Antibody Fv mutations at the interface with a bacterial cytoplasmic protein

The target was a bacterial cytoplasmic protein: MDKNDWRLTNQEKYLFGKTLTLKKFIPTKTDHEHCEFCWQKIVDENHPDIIREAYTTNDEYYWVCPDCYNDFKEMFKWK

The starting Fv, with heavy (HC) and light (LC) chains each numbered sequentially, was: VH: QVQLQESGGDLVKPGGSLRLSCAASGFTFSDYTMNWVRQAPGKGLEWLSSIDKRSEVINYADSVKGRFTISRDNAKNSLYLQMNSLRAEDTAVYYCARSPTRARRDITLAYWGQGTLVTVSS VL: QSALTQPPSASGSPGQSVTISCTGTSSNGYFMNYVSWYQQHPGKAPKLMIYEVSNRASGVPDRFSGSKSGNTASLTVSGLQAEDEADYFCSSLAAPNIGVFGGGTKLTVL

This is the structural model for those sequences.
């Protein structure tokens, strides 16, 4: 994976080595989230271009869309 | 009603330091990402920095990286900007700003303070 | 690093429509989906008008509208009124969590 990828900023400071689990987004504390890498919006809406499930931490604070998860899981050592 | 009030703007010499504060009220401060934006006199807006509610996701514009430090104290409902190694081009009105919703990494800026003037001159 | 380019000025007569453009580079066209627009009157803080290309912020009249085609976002002010005379800034992302503003457009109502 290219370390100069446009999606990479400083996410290693808070996402390296984390456990990420695929979950449905439920808008209890926020109405949407963004992928930490590509900024793709994650919402609970039924629309063809909408992501409703993504990888997230146990506390559901950080979210990573499925494409970015697959692209970066080895670089970030996600479990 | 959401209120943001910046303070700490002053006249300083090049190479000096200054700490800006932003007092927040009318909302649950600890739920929101906060931002600093500046505007040199007669010029456009420049986004400077953001900090998430946990102080875990912190980002800077290249123009200030290494010299400025954003921080927050959620118990005091306050946002800070520590400015070191100040230069003439840092002369500007400095605004704190809040996102429109409780999500999080949003750089959309719905609420703004009145600004505080920093002048860097020999 | 990525810049948003706006015309430095625009003008129109009362009742007319004016469109202000905001053009990103080809390398950051993806982020043009997240453009916001701000209005700033002299001596005042900016006011959010439009976010995510076309959504009006709360309290913003519907004569303000936003759109995008390719790497260019547009703010259209229809039914131009004297109070619309202000500076207008677009903004978006330069990278994830990194903001950027356009250079601004001074809108004059003739």
């Amino acid at each position: 994976m290219d370390k100069n990828d446009w999606r990479l900023t400083n996410q290693e400071k808070y996402l390296f080595g984390k456990t990420l689990t695929l979950k449905k987004f439920i808008p209890t504390k926020t109405d949407h989230e963004h992928c930490e890498f590509c900024w793709q919006k994650i919402v609970d809406e039924n629309h063809p271009d909408i992501i409703r499930e993504a990888y997230t931490t146990n506390d559901e604070y950080y979210w990573v869309c499925p494409d970015c998860y697959n692209d970066f899981k080895e670089m970030f050592k996600w479990k | 009603q959401v209120q943001l009030q910046e303070s700490g703007g002053d006249l300083v010499k090049p190479g000096g330091s200054l700490r800006l504060s932003c007092a927040a009220s009318g909302f649950t401060f600890s739920d929101y990402t906060m931002n600093w934006v500046r505007q040199a006199p007669g010029k456009g807006l420049e986004w400077l920095s953001s900090i998430d509610k946990r102080s875990e996701v912190i980002n800077y514009a290249d123009s200030v990286k290494g010299r400025f430090t954003i921080s927050r104290d959620n118990a005091k409902n306050s946002l800070y900007l520590q400015m070191n190694s100040l230069r003439a081009e840092d002369t500007a009105v400095y605004y704190c700003a809040r996102s429109p919703t409780r999500a999080r990494r949003d750089i959309t800026l719905a609420y703004w303070g009145q600004g505080t003037l920093v002048t860097v001159s020999s | 690093q990525s810049a948003l380019t706006q015309p430095p000025s625009a003008s129109g007569s009362p009742g007319q429509s004016v469109t202000i453009s905001c053009t990103g580079t080809s390398s950051n066209g993806y982020f043009m989906n997240y453009v916001s627009w701000y209005q700033q009157h002299p001596g005042k803080a900016p006011k959010l008008m439009i976010y995510e290309v076309s959504n009006r912020a709360s309290g913003v009249p519907d004569r303000f509208s936003g759109s995008k085609s390719g790497n260019t976002a547009s703010l259209t002010v229809s039914g131009l009124q004297a109070e619309d005379e202000a500076d207008y800034f677009c903004s978006s992302l330069a990278a994830p969590n990194i903001g950027v503003f356009g250079g601004g457009t001074k809108l004059t109502v003739l």

All structures and outcomes described here were computed by a model, not measured in experiments.

The first candidate combined HC R105Y in CDR-H3 with LC L93I in CDR-L3, and predicted binding was essentially unaffected. Both positions still lay against target W39, but tyrosine gave up the arginine's salt bridge to target E36. The neighbouring bridge from HC R104 to target E33 also disappeared, suggesting that neither was essential. The starting design remained the reference.

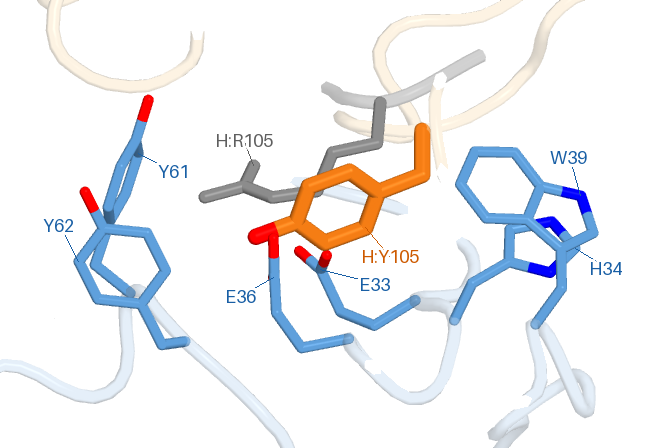
HC R105Y is shown near target E36 and W39, with the old side chain gray, the new one orange and target residues blue. Throughout, dashed lines are the polar contacts of just the one model drawn; the text counts only contacts that most of the models share.

The model indicated that HC A103S with LC Y30H strengthened the interface. Serine sat against target H32, as alanine had. In CDR-L1, histidine kept the tyrosine's contact with target W6 but lost its packing and hydrogen bond at target C38. These contacts did not explain the gain. The candidate became the reference.

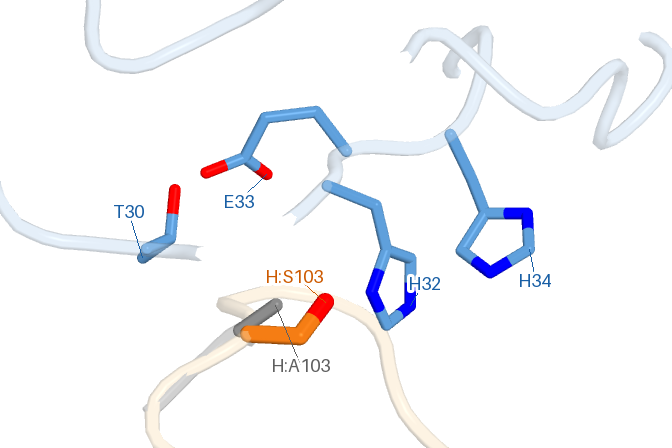
HC A103S is shown with target T30, H32, E33 and H34.

With HC D52L and R102V, the predicted grip on the target loosened sharply. In CDR-H2, leucine could not reproduce the aspartate's hydrogen bond to target Y61, and nearby HC V57 lost contact with target Y14 and Y62. Valine only grazed target K29, whose backbone the arginine had bonded. Disruption of CDR-H2 was a plausible cause, although the mutations were not separated. Neither was kept.

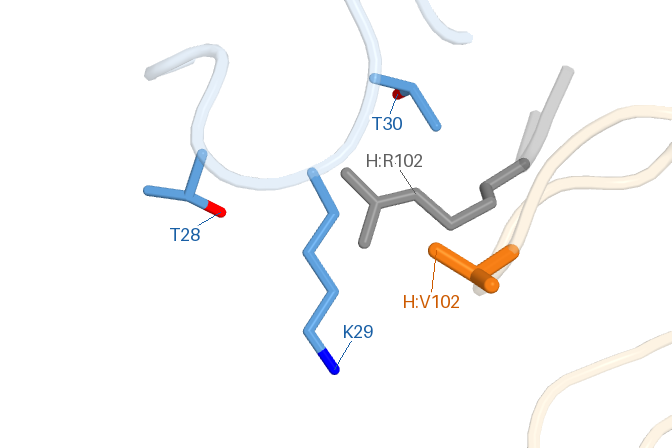
HC R102V is shown beside target T28, K29 and T30.

For HC R54L with LC N97F, the result was much poorer predicted binding, and both were discarded. Leucine still touched target Y61 but had no charge to pair with target D59. Phenylalanine kept the asparagine's contact with target W39 and also reached target E36. The loss may have reflected the missing salt bridge, a nonpolar ring beside a carboxylate, or both.

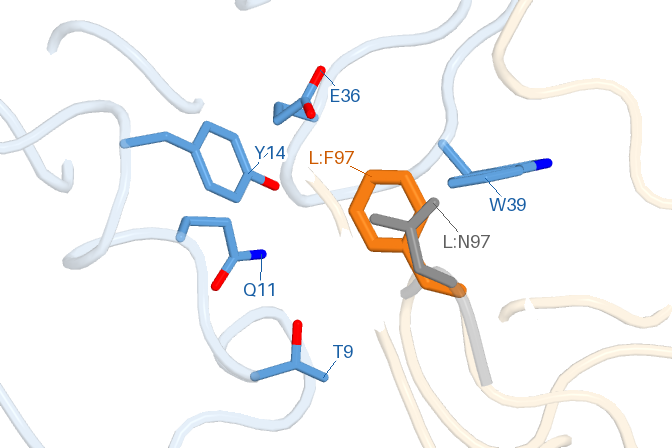
LC N97F is shown among target T9, Y14, E36 and W39.

According to the model, HC I58H and N59Q left the interface about as strong as before, so the reference stood. Both CDR-H2 positions lost their hydrogen bonds to target N10. New contacts may have compensated, including the histidine against target Y14 and hydrogen bonds from CDR-H3 to target D31 and H32.

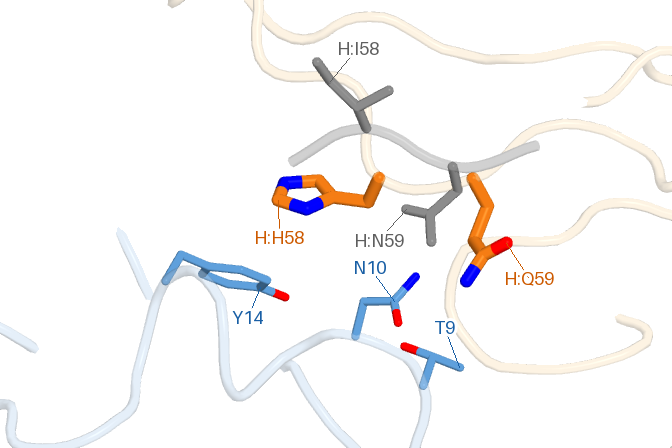
HC I58H and N59Q are shown with target T9, N10 and Y14.

The candidate carrying HC K53Y and I58N with LC H30Y and Y34V had a looser predicted grip and was dropped. LC Y34 had rested against target H34 and W39 and bonded the latter's backbone, whereas the short, nonpolar valine scarcely reached that tryptophan. HC N58 and LC Y30 made no stable target contact. Together, these losses apparently outweighed additions such as HC Y53 reaching target T30.

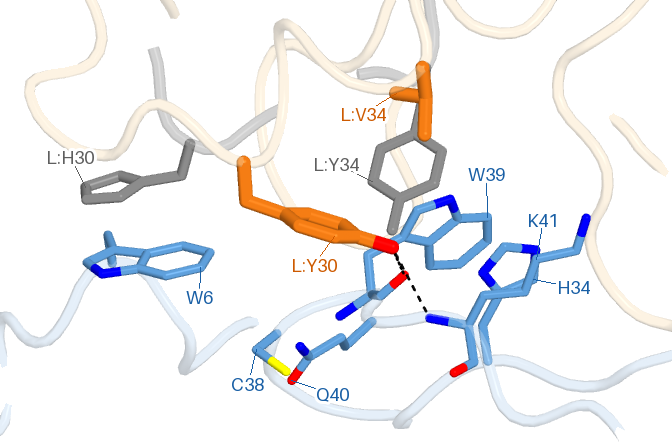
LC Y34V and H30Y are shown near target W6, H34, C38 and W39.

The net effect of HC R102L and R105F was improved predicted binding. Leucine lay against target T30 instead of K29, while phenylalanine kept only target W39 from the arginine's contacts. Target E36 found other partners: HC R104 moved its salt bridge there from target E33, and LC N97 added a hydrogen bond. This rearrangement may have made two CDR-H3 charges unnecessary. Both mutations entered the reference.

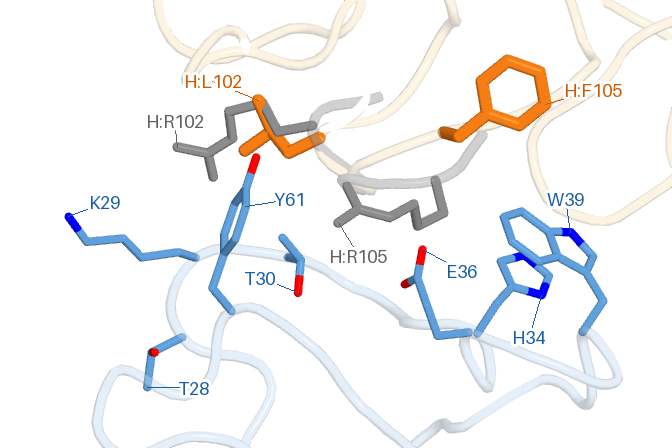
HC R102L and R105F are shown with target K29, T30, E36 and W39.

In the model, HC E56D with LC N97G greatly weakened the interface. Aspartate preserved the hydrogen bond to target Y62, although adjacent HC V57 lost contact with that ring. Glycine, lacking a side chain, forfeited the asparagine's contacts with target E36 and W39, which seemed the likelier source of harm. The reference was retained.

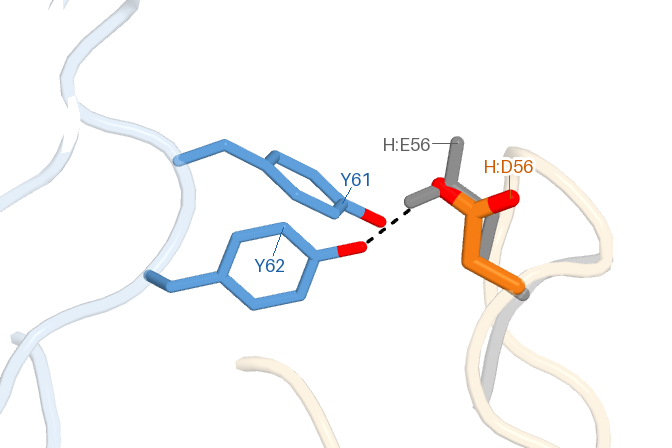
HC E56D is shown beside target Y61 and Y62.

With HC K53R and F105G, the computed grip tightened. Arginine leaned on target Y61 as lysine had. Glycine replaced ring packing against target W39 with a hydrogen bond from its own backbone, and HC S103 gained a bond to the backbone of target H32. Less bulk or more flexibility may have let CDR-H3 settle closer. This candidate became the reference.

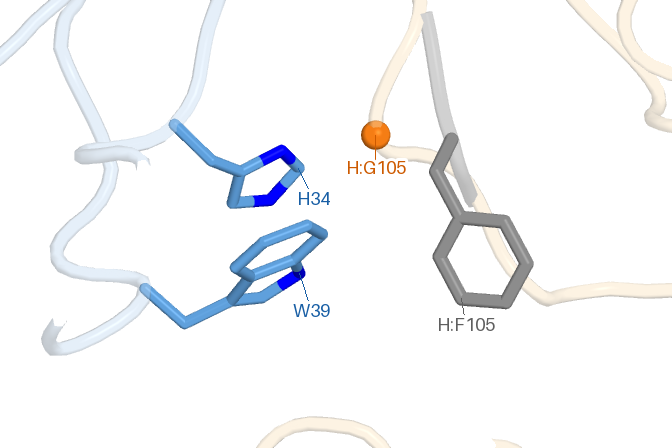
HC F105G is shown with target H34 and W39.

The outcome for HC T101D with LC L93M was little change in predicted binding, and the pair was not adopted. Aspartate, like threonine, only brushed target H32, while methionine maintained the hydrophobic contact with target W39. LC N97 lost its hydrogen bond to target E36, perhaps offset by new CDR-H3 bonds to target H32 and E33.

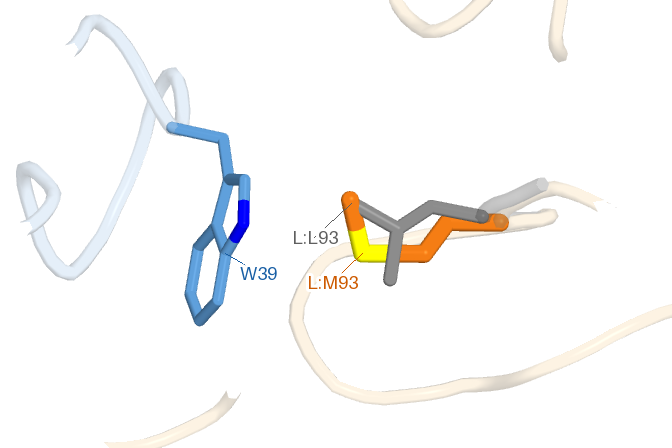
LC L93M is shown beside target W39.

The model suggested that HC R53S and D106E left interface strength roughly intact. Serine exchanged packing against target Y61 for a hydrogen bond to it, and glutamate preserved the aspartate's bond to target H32. Each position kept its partner, which probably explained the tolerance. The reference did not change.

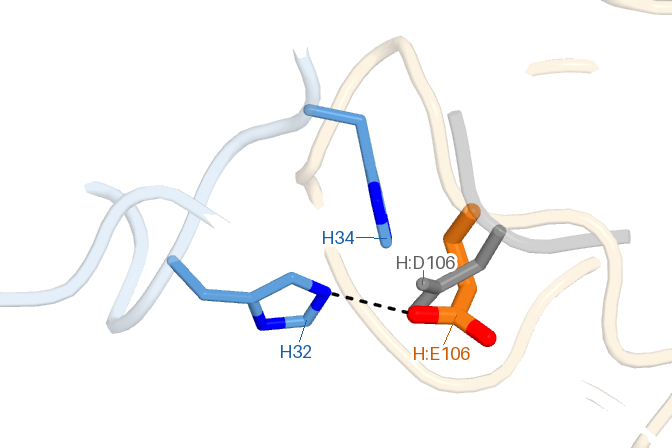
HC D106E is shown with target H32 and H34.

Combining HC R54Y and D106Q with LC H30V and N97M loosened the predicted grip markedly, and all were rejected. Tyrosine, valine and methionine maintained packing against target Y61, W6 and W39, respectively. However, the salt bridge from HC R54 to target D59 was gone, as were the hydrogen bonds from HC D106 to target H32 and LC N97 to target E36. Packing apparently could not replace this set of polar interactions.

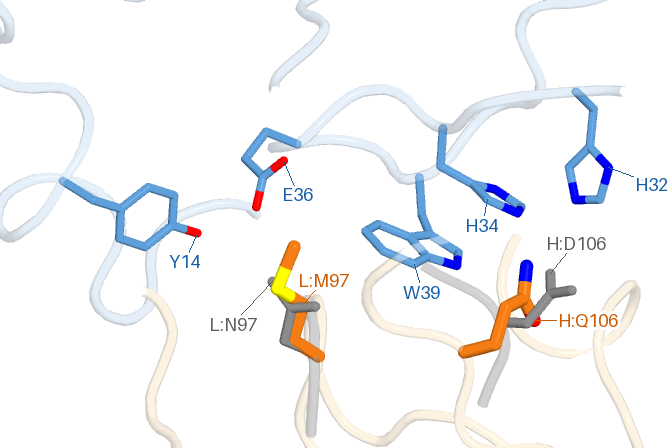
LC N97M and HC D106Q are shown near target H32, H34, E36 and W39.

For HC V57L with LC N97G, the result was poorer predicted binding, leaving the reference in place. Leucine touched target Y14 but, unlike valine, not Y62. Glycine lost the bond to target E36 and most contact with target W39. Both candidates containing LC N97G had thus fared poorly, but both had also lost contact between HC position 57 and target Y62, so the cause remained ambiguous.

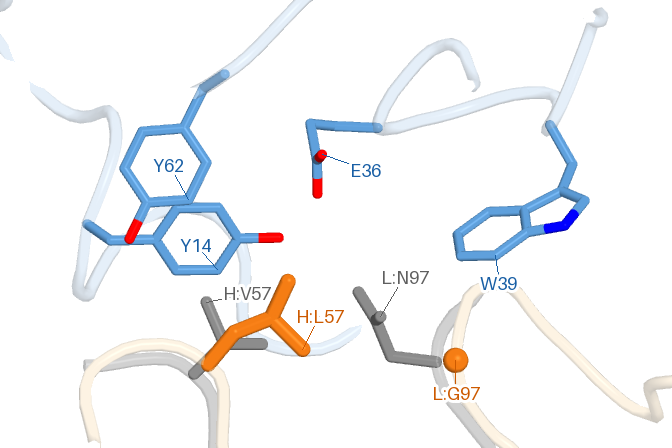
HC V57L and LC N97G are shown with target Y14, E36, W39 and Y62.

As modelled, HC P100H and T101D with LC L93M and A95N strengthened the interface, and all entered the reference. Where alanine had only skimmed target T9, asparagine rested against it and hydrogen-bonded to the backbone of target W6. Aspartate bonded target H32, methionine stayed against target W39, and histidine, like proline, made no lasting contact. Because HC T101D and LC L93M had been neutral as a pair, the gain probably required LC A95N, an indirect effect of HC P100H, or both.

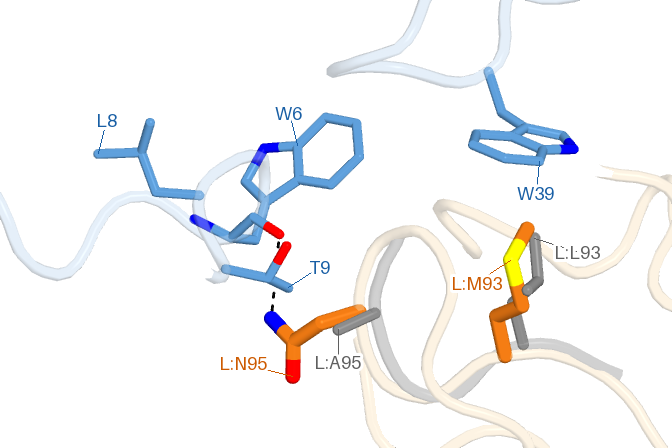
LC A95N and L93M are shown among target W6, L8, T9 and W39.

The expected grip of the HC R53P and L102Y candidate loosened, and it was set aside. Proline surrendered most of the arginine's contact with target Y61 and may have distorted CDR-H2, where HC I58 lost its backbone bond to target N10. Tyrosine reached target T30 as well as K29, while HC R104 gained a salt bridge to target E33 but lost its backbone bond there.

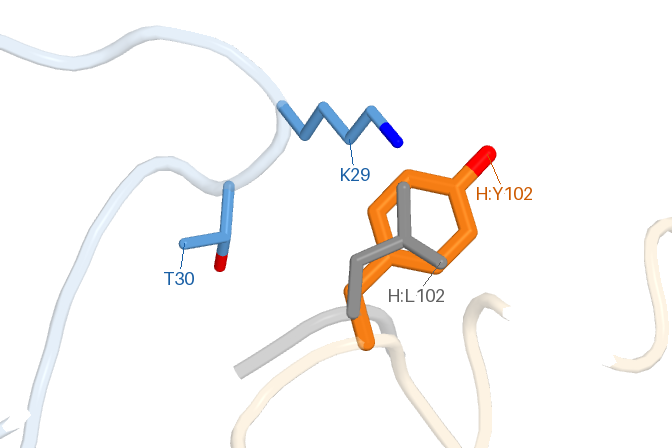
HC L102Y is shown beside target K29 and T30.

The overall effect of HC R53M, R54M, E56K and R104Y was far poorer predicted binding, and none was kept. All the new side chains still lay against target Y61, Y62 or both. However, the salt bridges to target D59 and E36 disappeared, along with the glutamate's hydrogen bond to target Y62. This again suggested that covering the tyrosines was insufficient without matching the nearby acidic residues.

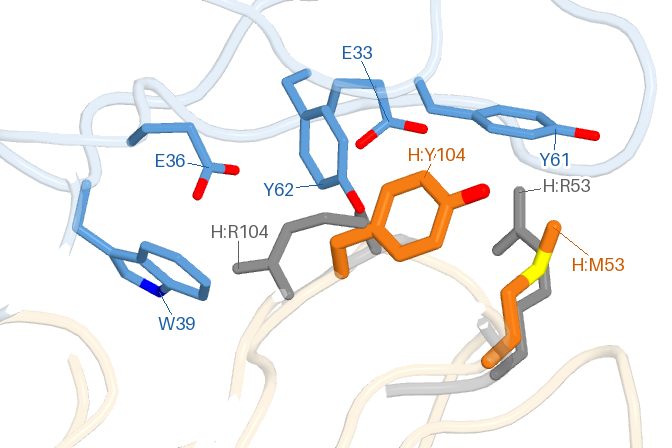
HC R104Y and R53M are shown with target E33, E36, Y61 and Y62.

The model indicated that HC R104K with LC P96F weakened the interface, so the reference stood. Lysine kept the salt bridge to target E36 and added one to target E33. Phenylalanine gained a backbone bond to target W6 but lost the proline's contact with target T9. LC N95 also stopped packing against target T9, and LC Y34 lost target H34, so the bulky ring may have disturbed the light chain's fit.

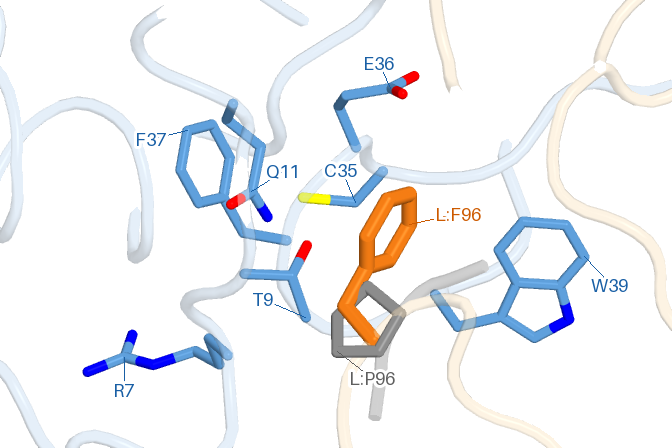
LC P96F is shown among target R7, T9, E36, F37 and W39.

The best design overall carried HC K53R, P100H, T101D, R102L, A103S and R105G with LC Y30H, L93M and A95N. It was predicted to bind far better than the starting Fv, and its interface was modelled with confidence.

Its sequence was: VH: QVQLQESGGDLVKPGGSLRLSCAASGFTFSDYTMNWVRQAPGKGLEWLSSIDRRSEVINYADSVKGRFTISRDNAKNSLYLQMNSLRAEDTAVYYCARSHDLSRGDITLAYWGQGTLVTVSS VL: QSALTQPPSASGSPGQSVTISCTGTSSNGHFMNYVSWYQQHPGKAPKLMIYEVSNRASGVPDRFSGSKSGNTASLTVSGLQAEDEADYFCSSMANPNIGVFGGGTKLTVL

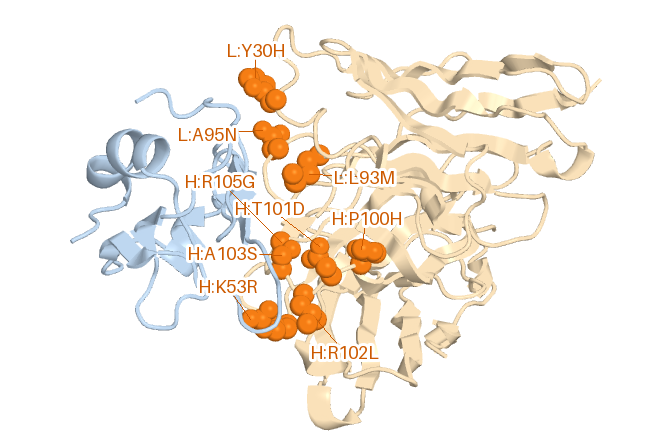
The final complex is shown with the target pale blue, the binder pale orange and side chains that differ from the start as orange spheres.

Taken together, the predictions favored a binder that covered the target's aromatic residues while satisfying the polar groups beside them. Around target Y61 and Y62, this meant hydrogen-bonding carboxylates at HC 52 and 56, a compact valine at HC 57, and arginines at HC 54 and 104 that combined ring contact with salt bridges to target D59 and E36. Around target W39, it meant tyrosine at LC 34, an aliphatic side chain at LC 93, proline at LC 96 and asparagine at LC 97. LC H30, F31 and N95 engaged target W6, while HC D31 and LC E52 paired with target K29 and K41.

In CDR-H3, the favored combination placed small polar residues at HC 101 and 103 beside target H32, with leucine at HC 102 and glycine at HC 105. The predictions argued against removing the charge at HC 52 or 54, placing proline at HC 53, shrinking LC Y34, enlarging LC P96 or replacing LC N97. Because every candidate carried multiple mutations, these preferences for single positions remained inferences.